# Shaping a minibinder against an SCP-2 family protein

How does a small protein hold on to a surface where greasy side chains lie beside polar and charged ones? Covering nonpolar groups frees them from water, but a polar group that is buried needs a new partner, and either way the shapes must fit. That is the problem posed by this largely helical site on an SCP-2 sterol transfer family protein from Actinomycetota.

The target sequence: MSKYLWLSKEWIDESAKLAEGQPERQGATARIQYRIEGGPDGNILYYWIIENGKLIESDLGELDGSEITLVQNYDDAVKIQKLQLDANAAFMQGRMKVEGNIGKLMSLLPVTNSPEYRQLQKDILEITQF

The starting binder, 88 residues long: SRAKRELIRAFRDLYNYFKARGAPSAKPMAQILDFLITSDNDTEIKAVMDPFLGRKAFLLRAVGASPELRELFDRLERAFREWLEELS

This is the structural model for those sequences.
């Protein structure tokens, strides 16, 4: 299996391809900005636009009209990506900052706790070079 | 509603307990408290409260369990149950 440098454009695109198999989930709609700070390449911005459980767009950079911004330091983001730290646990521990609509982020938990999404996380990890 | 006001008060008291001890969890708790106060979206309130309460064991370890802390959690859990009953 080919591996792609984490947070590269190629990694974003290949992760999006893997996400195509996610089931439709009515109402699971969000414009999500990720900001990862303090890594070897400085701060990295990327985003996901999700409509009814489906990834519609992802890319590097800043998302106009983001509803939720997730801010993580690089080391914790690596642990989350490696499935060594649960993202909700990181938030509760004060290790991830959430800006914007916290309630909307949490309303996506049925999606993020689903077996399909957990398999997606594993599939993405398999293609990720840190 | 009365149940929602009690939910907010119970959460605030728990937040103040964590804040007084300088716990890092006080930061996300402040965000949750503000959300509870300002939101009318029952689905989102439930979505915030369920995972928070699911981390009870972690939160007890973070500041050290005490009879006062356990009572604060018991009050919060009762308030949440009563609020949920109003929704049904």
């Amino acid at each position: 299996m080919s591996k792609y440098l984490w947070l590269s454009k190629e990694w974003i695109d290949e992760s999006a391809k893997l996400a195509e198999g996610q089931p439709e989930r009515q109402g699971a709609t969000a414009r999500i900005q990720y900001r990862i700070e303090g890594g070897p390449d400085g701060n990295i911005l990327y985003y996901w636009i999700i409509e009814n459980g489906k990834l519609i767009e992802s890319d590097l950079g800043e998302l106009d009209g983001s509803e939720i911004t997730l801010v993580q330091n690089y080391d914790d983001a690596v642990k989350i990506q490696k499935l060594q730290l649960d993202a909700n646990a990181a938030f509760m521990q004060g290790r991830m900052k959430v800006e914007g609509n916290i309630g909307k982020l949490m309303s996506l938990l049925p999606v993020t706790n689903s077996p399909e999404y957990r398999q997606l996380q594993k599939d993405i990890l398999e293609i990720t070079q840190f | 509603s009365r149940a929602k006001r009690e939910l907010i008060r119970a959460f605030r008291d728990l937040y103040n307990y964590f804040k007084a001890r300088g716990a890092p969890s006080a930061k996300p708790m402040a965000q949750i408290l503000d959300f509870l106060i300002t939101s009318d979206n029952d689905t989102e309130i439930k979505a915030v409260m369920d995972p928070f309460l699911g981390r009870k064991a972690f939160l007890l370890r973070a500041v050290g369990a005490s009879p006062e802390l356990r009572e604060l959690f018991d009050r919060l859990e009762r308030a949440f149950r009563e609020w949920l009953e109003e929704l049904s």

Every structure and effect described here comes from a predictive model, and no binding was measured. Each candidate is built from, and compared with, the best design so far, called the reference. The first reference is the starting binder, which the model cannot place on the target with confidence.

## 1. Binder positions 35 and 58

What happens with p.Phe35Tyr in helix 2 and p.Phe58Tyr in helix 3, where neither ring has a known contact yet?

Computed binding stays about level, and the reference stands. Two added hydroxyl groups leave the binder's placement as uncertain as before.

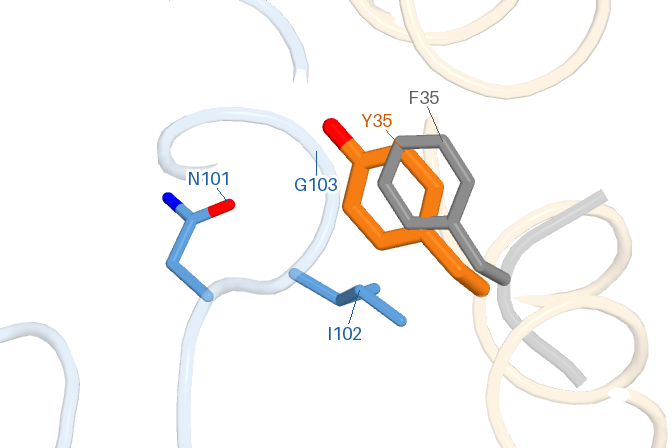
Binder mutation p.Phe35Tyr near target Asn101, Ile102 and Gly103, with the old side chain gray, the new one orange and target residues blue. The close-ups each come from a single predicted structure, whose polar contacts are dashed; the text counts only contacts that most of the models share.

## 2. Binder position 52

Phe52, in helix 3, likewise has no reliable contacts. What does p.Phe52Val do?

Predicted affinity rises, and this candidate becomes the reference. The binder now settles into a defined position, with Val52 grazing target Met92. So light a contact suggests that the gain comes mainly from removing an obstructive ring.

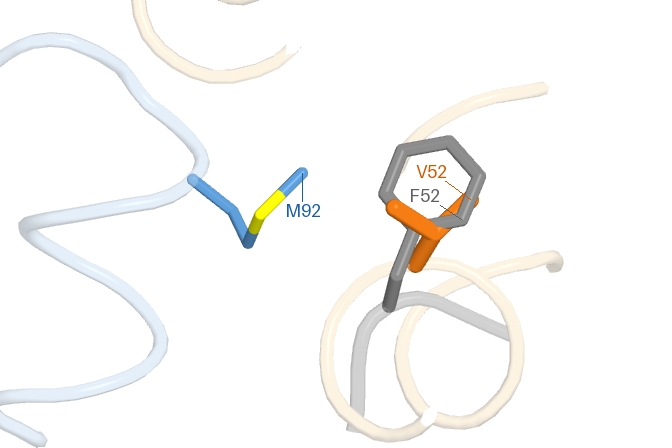
Binder mutation p.Phe52Val beside target Met92.

## 3. Binder positions 32 and 52

Ile32, in helix 2, brushes target Ile102, and Val52 brushes target Met92. How does the pair p.Ile32Tyr and p.Val52Arg fare?

It is predicted to be severely damaging and is discarded. The model can no longer place the binder. Both mutations bring larger, more polar groups to a nonpolar surface, and either could be responsible.

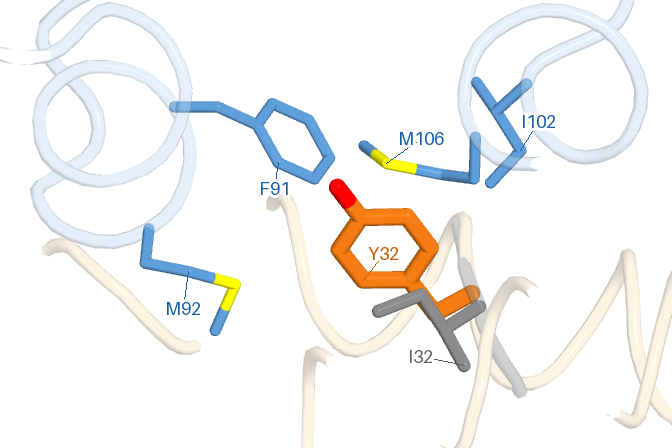
Binder mutation p.Ile32Tyr, laid onto the earlier design's pose, with target Phe91, Met92, Ile102 and Met106.

## 4. Binder position 28

Pro28, in helix 2, rests against target Phe91 and Met92. What follows from p.Pro28Asp?

Computed binding goes down steeply, so proline stays. Again no dependable arrangement emerges. A carboxylate pressed against these two side chains would probably lose its water without finding a partner.

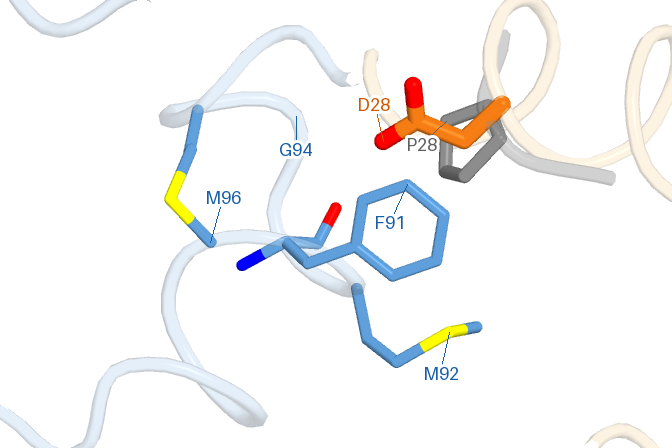
Binder mutation p.Pro28Asp, laid onto the earlier design's pose, with target Phe91, Met92, Gly94 and Met96.

## 5. Binder position 48

What is the effect of p.Val48Ala, which trims a helix 3 side chain lying against target Ile102?

The mutation is predicted to be tolerated, with no clear gain, and the reference keeps valine. Ala48 just reaches target Gly103 and Met106. The contact with Ile102 seems to contribute little at this stage.

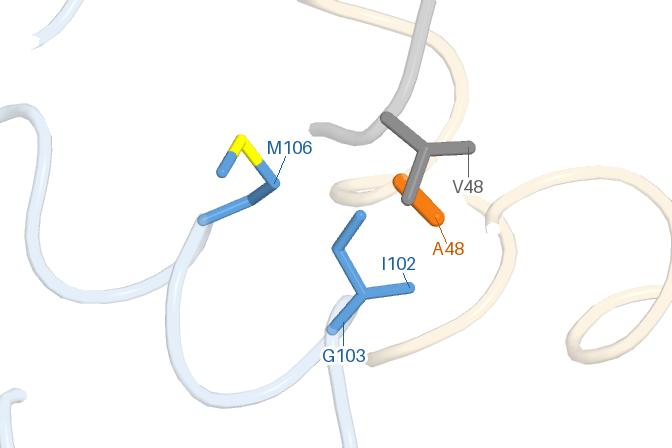
Binder mutation p.Val48Ala with target Ile102, Gly103 and Met106.

## 6. Binder position 51

Pro51 sits in helix 3 against target Met92 and Met106. What does p.Pro51Met bring?

Predicted affinity rises sharply, giving a new reference. Met51 keeps both partners and adds target Asn88 and Phe91, although binder Val48 loses Ile102. The long, flexible side chain probably fills space that proline left empty, and restoring a backbone NH may also steady the helix.

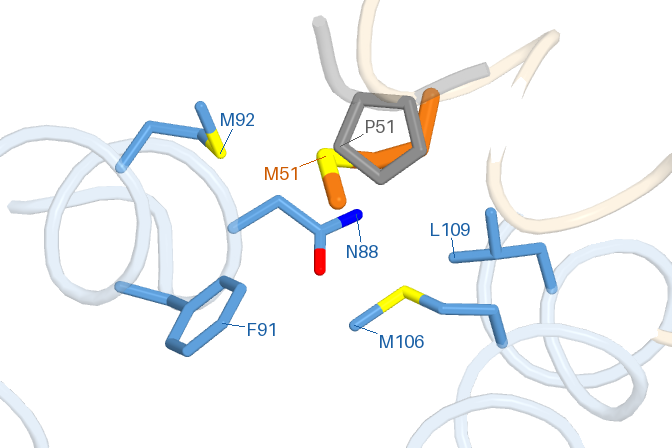
Binder mutation p.Pro51Met among target Asn88, Phe91, Met92, Met106 and Leu109.

## 7. Binder positions 43 and 58

In helix 3, Thr43 has no lasting target contact, while Phe58 leans on target Gln93. What comes of p.Thr43Glu with p.Phe58Tyr?

The pair is predicted to stabilize the complex, and both are carried forward. Glu43 forms a salt bridge with target Arg25 and meets Pro110, while Tyr58 stays on Gln93. Binder Ala47 also gains target Pro110, and Val52 settles against Met92. The charge pair is a plausible contributor, but neither mutation is tested alone.

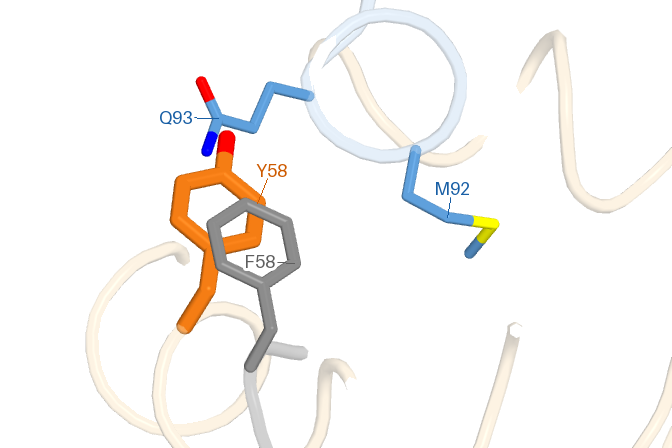
Binder mutation p.Phe58Tyr with target Met92 and Gln93.

## 8. Binder positions 43 and 55

Glu43 pairs with target Arg25 and touches Pro110; Arg55, also in helix 3, pairs with target Asp86 and covers Ala89 and Met92. How do p.Glu43His and p.Arg55Ile compare?

Computed binding hardly moves, and the reference is unchanged. Both salt bridges vanish, as does the contact of binder Ala47 with Pro110. His43 retains Pro110 and Ile55 retains Met92. The bridges may be worth little because water competes for their charges, though the two mutations could also offset each other.

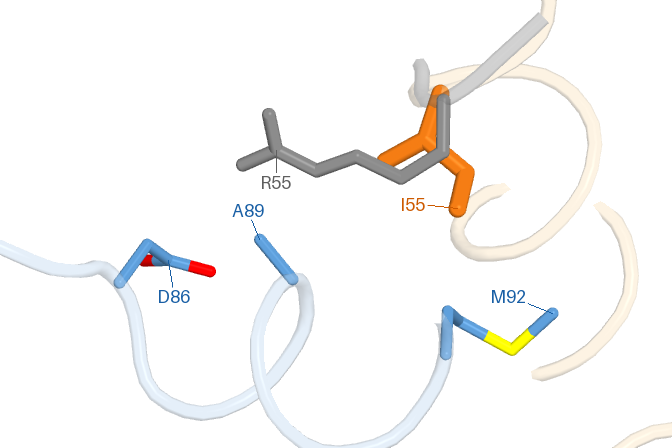
Binder mutation p.Arg55Ile with target Asp86, Ala89 and Met92.

## 9. Binder position 47

Ala47, in helix 3, touches target Leu109 and Pro110. What about p.Ala47Leu?

This mutation is predicted to be advantageous and joins the reference. Leu47 has the same two partners, while binder Met51 gives up a contact with Leu109. Leucine likely covers this nonpolar patch more fully than a methyl group can.

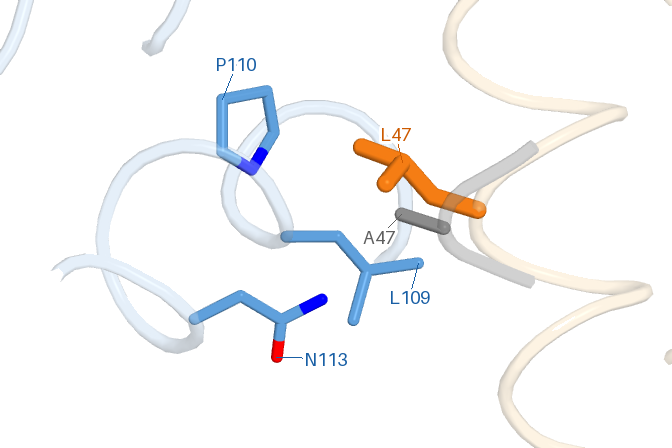
Binder mutation p.Ala47Leu with target Leu109, Pro110 and Asn113.

## 10. Binder position 52

Val52 now lies against target Met92. What difference does the extra carbon of p.Val52Ile make?

Predicted affinity falls, and valine remains. Ile52 holds no consistent contact with the target. As the earlier phenylalanine suggests, room here may be limited.

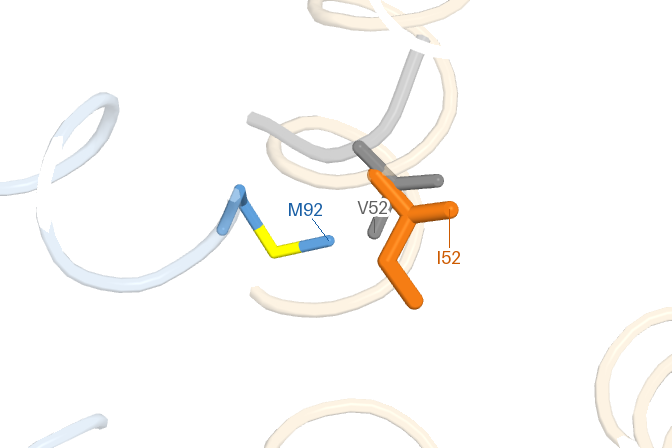
Binder mutation p.Val52Ile beside target Met92.

## 11. Binder positions 34 and 52

Asp34, in helix 2, skims target Ile102, and Val52 still meets Met92. What if p.Asp34Asn accompanies p.Val52Ile?

The combination is predicted to weaken binding greatly and is dropped. Asn34 has no stable partner, though Ile52 does reach Met92 this time. Binder Phe35 shifts from target Met106 to Ile102, Met51 gains Met106, and Leu59 gains Met92. The loss exceeds that with isoleucine alone, hinting that Asp34 matters, but the contacts do not explain why.

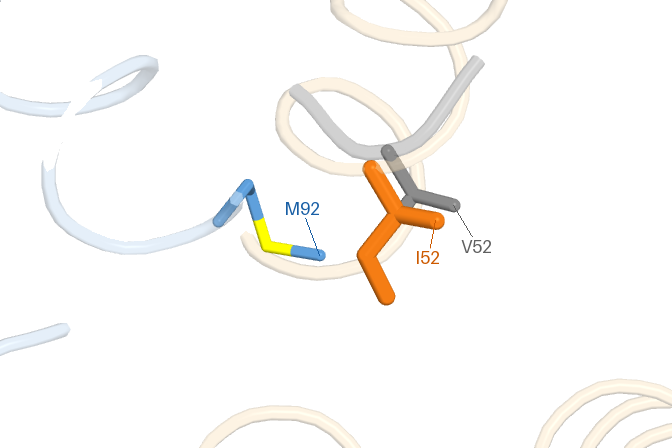
Binder mutation p.Val52Ile, in the double mutant, beside target Met92.

## 12. Binder positions 11 and 55

Phe11, in helix 1, makes no regular target contact, whereas Arg55 bridges to target Asp86 and covers Ala89 and Met92. Where do p.Phe11Met and p.Arg55Asp lead?

Computed binding goes up, and both enter the reference. Asp55 gives up the bridge, keeps Ala89 and Met92, and both touches and hydrogen-bonds to target Gln93. Binder Met51 gains Met106, while Met11 has no steady partner. The new hydrogen bond may help, but an indirect effect of Met11 cannot be excluded.

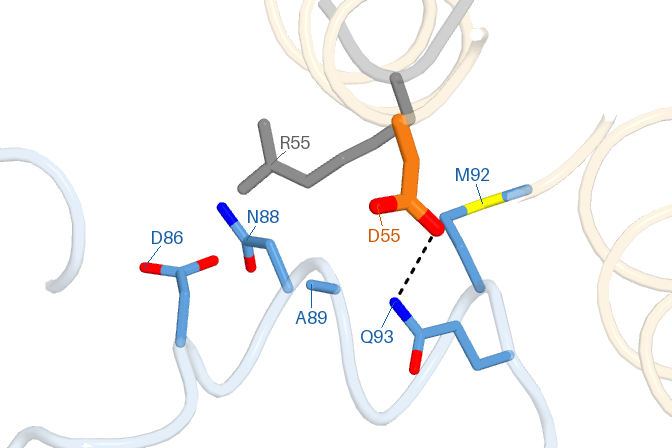
Binder mutation p.Arg55Asp with target Asp86, Asn88, Ala89, Met92 and Gln93.

## 13. Binder position 51

Met51 spans target Asn88, Phe91, Met92 and Met106. How does the complex respond to p.Met51Gly?

Predicted affinity falls dramatically, so methionine is retained. Gly51 maintains none of those contacts. It probably leaves a hollow in the interface, and glycine also tends to loosen helices.

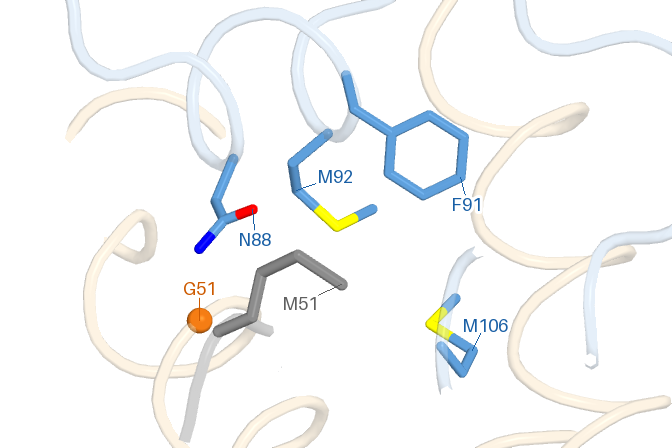
Binder mutation p.Met51Gly with target Asn88, Phe91, Met92 and Met106.

## 14. Binder position 52

What happens when p.Val52Thr puts a hydroxyl in place of a methyl on the side chain touching target Met92?

It is predicted to destabilize the complex badly, and the reference holds. Thr52 still touches Met92, but binder Ser25 loses its hydrogen bond to that residue's backbone, and Glu44 loses target Ser107. Met51 trades Phe91 for Leu109 and Asn113, while Tyr58 gains Ala89. Since the size is nearly unchanged, polarity is the likely cause of the disturbance.

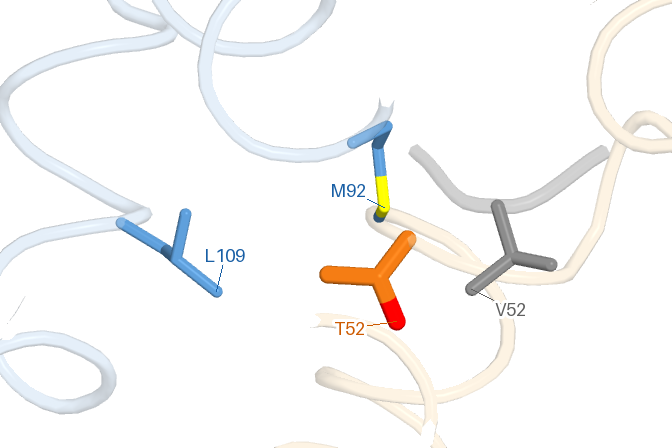
Binder mutation p.Val52Thr with target Met92 and Leu109.

## 15. Binder positions 25 and 58

Ser25, in helix 2, hydrogen-bonds to the backbone of target Met92, and Tyr58 rests on Gln93. What do p.Ser25Asn and p.Tyr58Asn do together?

Computed binding goes down, and neither is kept. Asn25 lies against Gln93 without the backbone bond, and Asn58 only grazes Ala89 and Gln93. Binder Asp55 loses its hydrogen bond too, although Pro28 gains target Gly94 and Leu59 gains Met92. The lost bonds and the missing ring may each contribute.

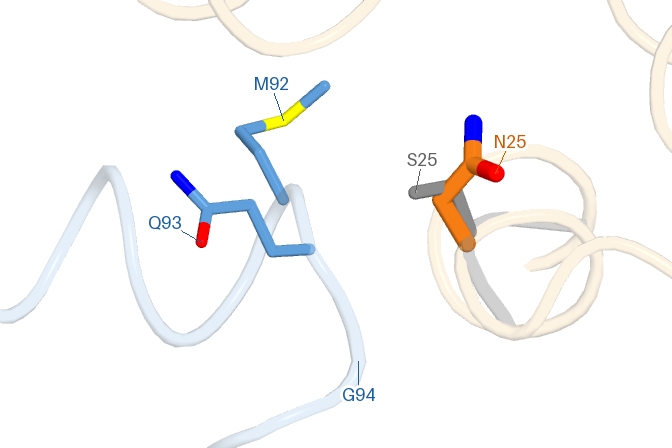
Binder mutation p.Ser25Asn with target Met92, Gln93 and Gly94.

## 16. Binder positions 47 and 59

In helix 3, Leu47 covers target Leu109 and Pro110, and Leu59 just reaches Met92. What results from p.Leu47Phe with p.Leu59Met?

The pair is predicted to be highly damaging and is set aside. Phe47 keeps Pro110 but exchanges Leu109 for Asn113, while Met59 still only brushes Met92. Binder Met51 slips from Phe91 to Leu109, Ser25 moves onto Gln93, and the hydrogen bonds from Ser25 and Gln31 to the target backbone disappear. The ring may be levering the binder aside, though its effect is not isolated.

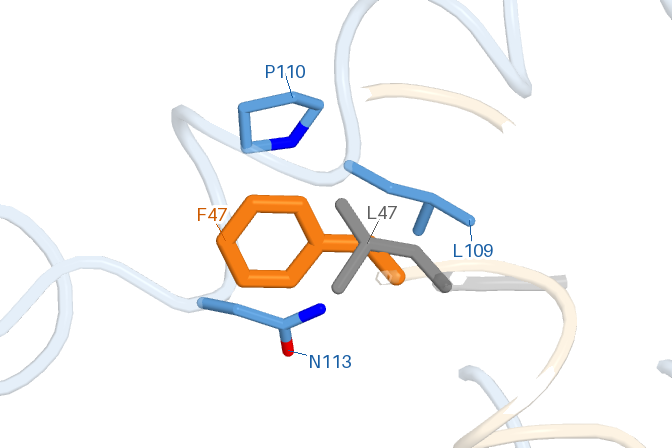
Binder mutation p.Leu47Phe with target Leu109, Pro110 and Asn113.

## What this target asks of a binder

The best design is candidate 12, carrying p.Phe11Met, p.Thr43Glu, p.Ala47Leu, p.Pro51Met, p.Phe52Val, p.Arg55Asp and p.Phe58Tyr. Its predicted affinity is far above that of the start, and its interface is modelled with confidence.

Its sequence: SRAKRELIRAMRDLYNYFKARGAPSAKPMAQILDFLITSDNDEEIKLVMDMVLGDKAYLLRAVGASPELRELFDRLERAFREWLEELS

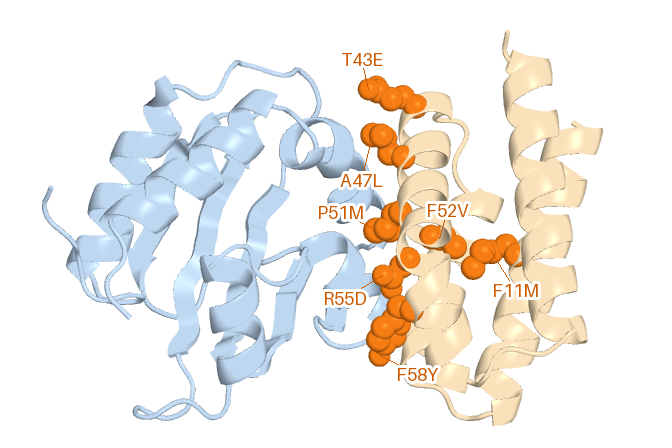
The whole final complex, with the target pale blue, the binder pale orange and side chains that differ from the start as orange spheres.

The predictions favor a closely fitted nonpolar face across binder helices 2 and 3, covering target Phe91, Met92 and Met106. Single mutations support a long, flexible methionine at 51, a small, nonpolar valine at 52, leucine at 47 over target Leu109 and Pro110, and proline rather than aspartate at 28. Binder Ile32, Phe35 and Val48 complete this face, though 48 tolerates alanine in an early design.

Around it, the favored design hydrogen-bonds binder Ser25 and Gln31 to the backbones of target Met92 and Val98, and sets Asp55 and Tyr58 against target Gln93. The value of each is less certain, since none is tested alone. Salt bridges appear dispensable: even Glu43 ends up simply resting on target Pro110.

The predictions argue against charge at 28, glycine at 51, and either extra bulk or a hydroxyl at 52. More tentatively, because the evidence comes from paired mutations, they discourage tyrosine at 32 and phenylalanine at 47.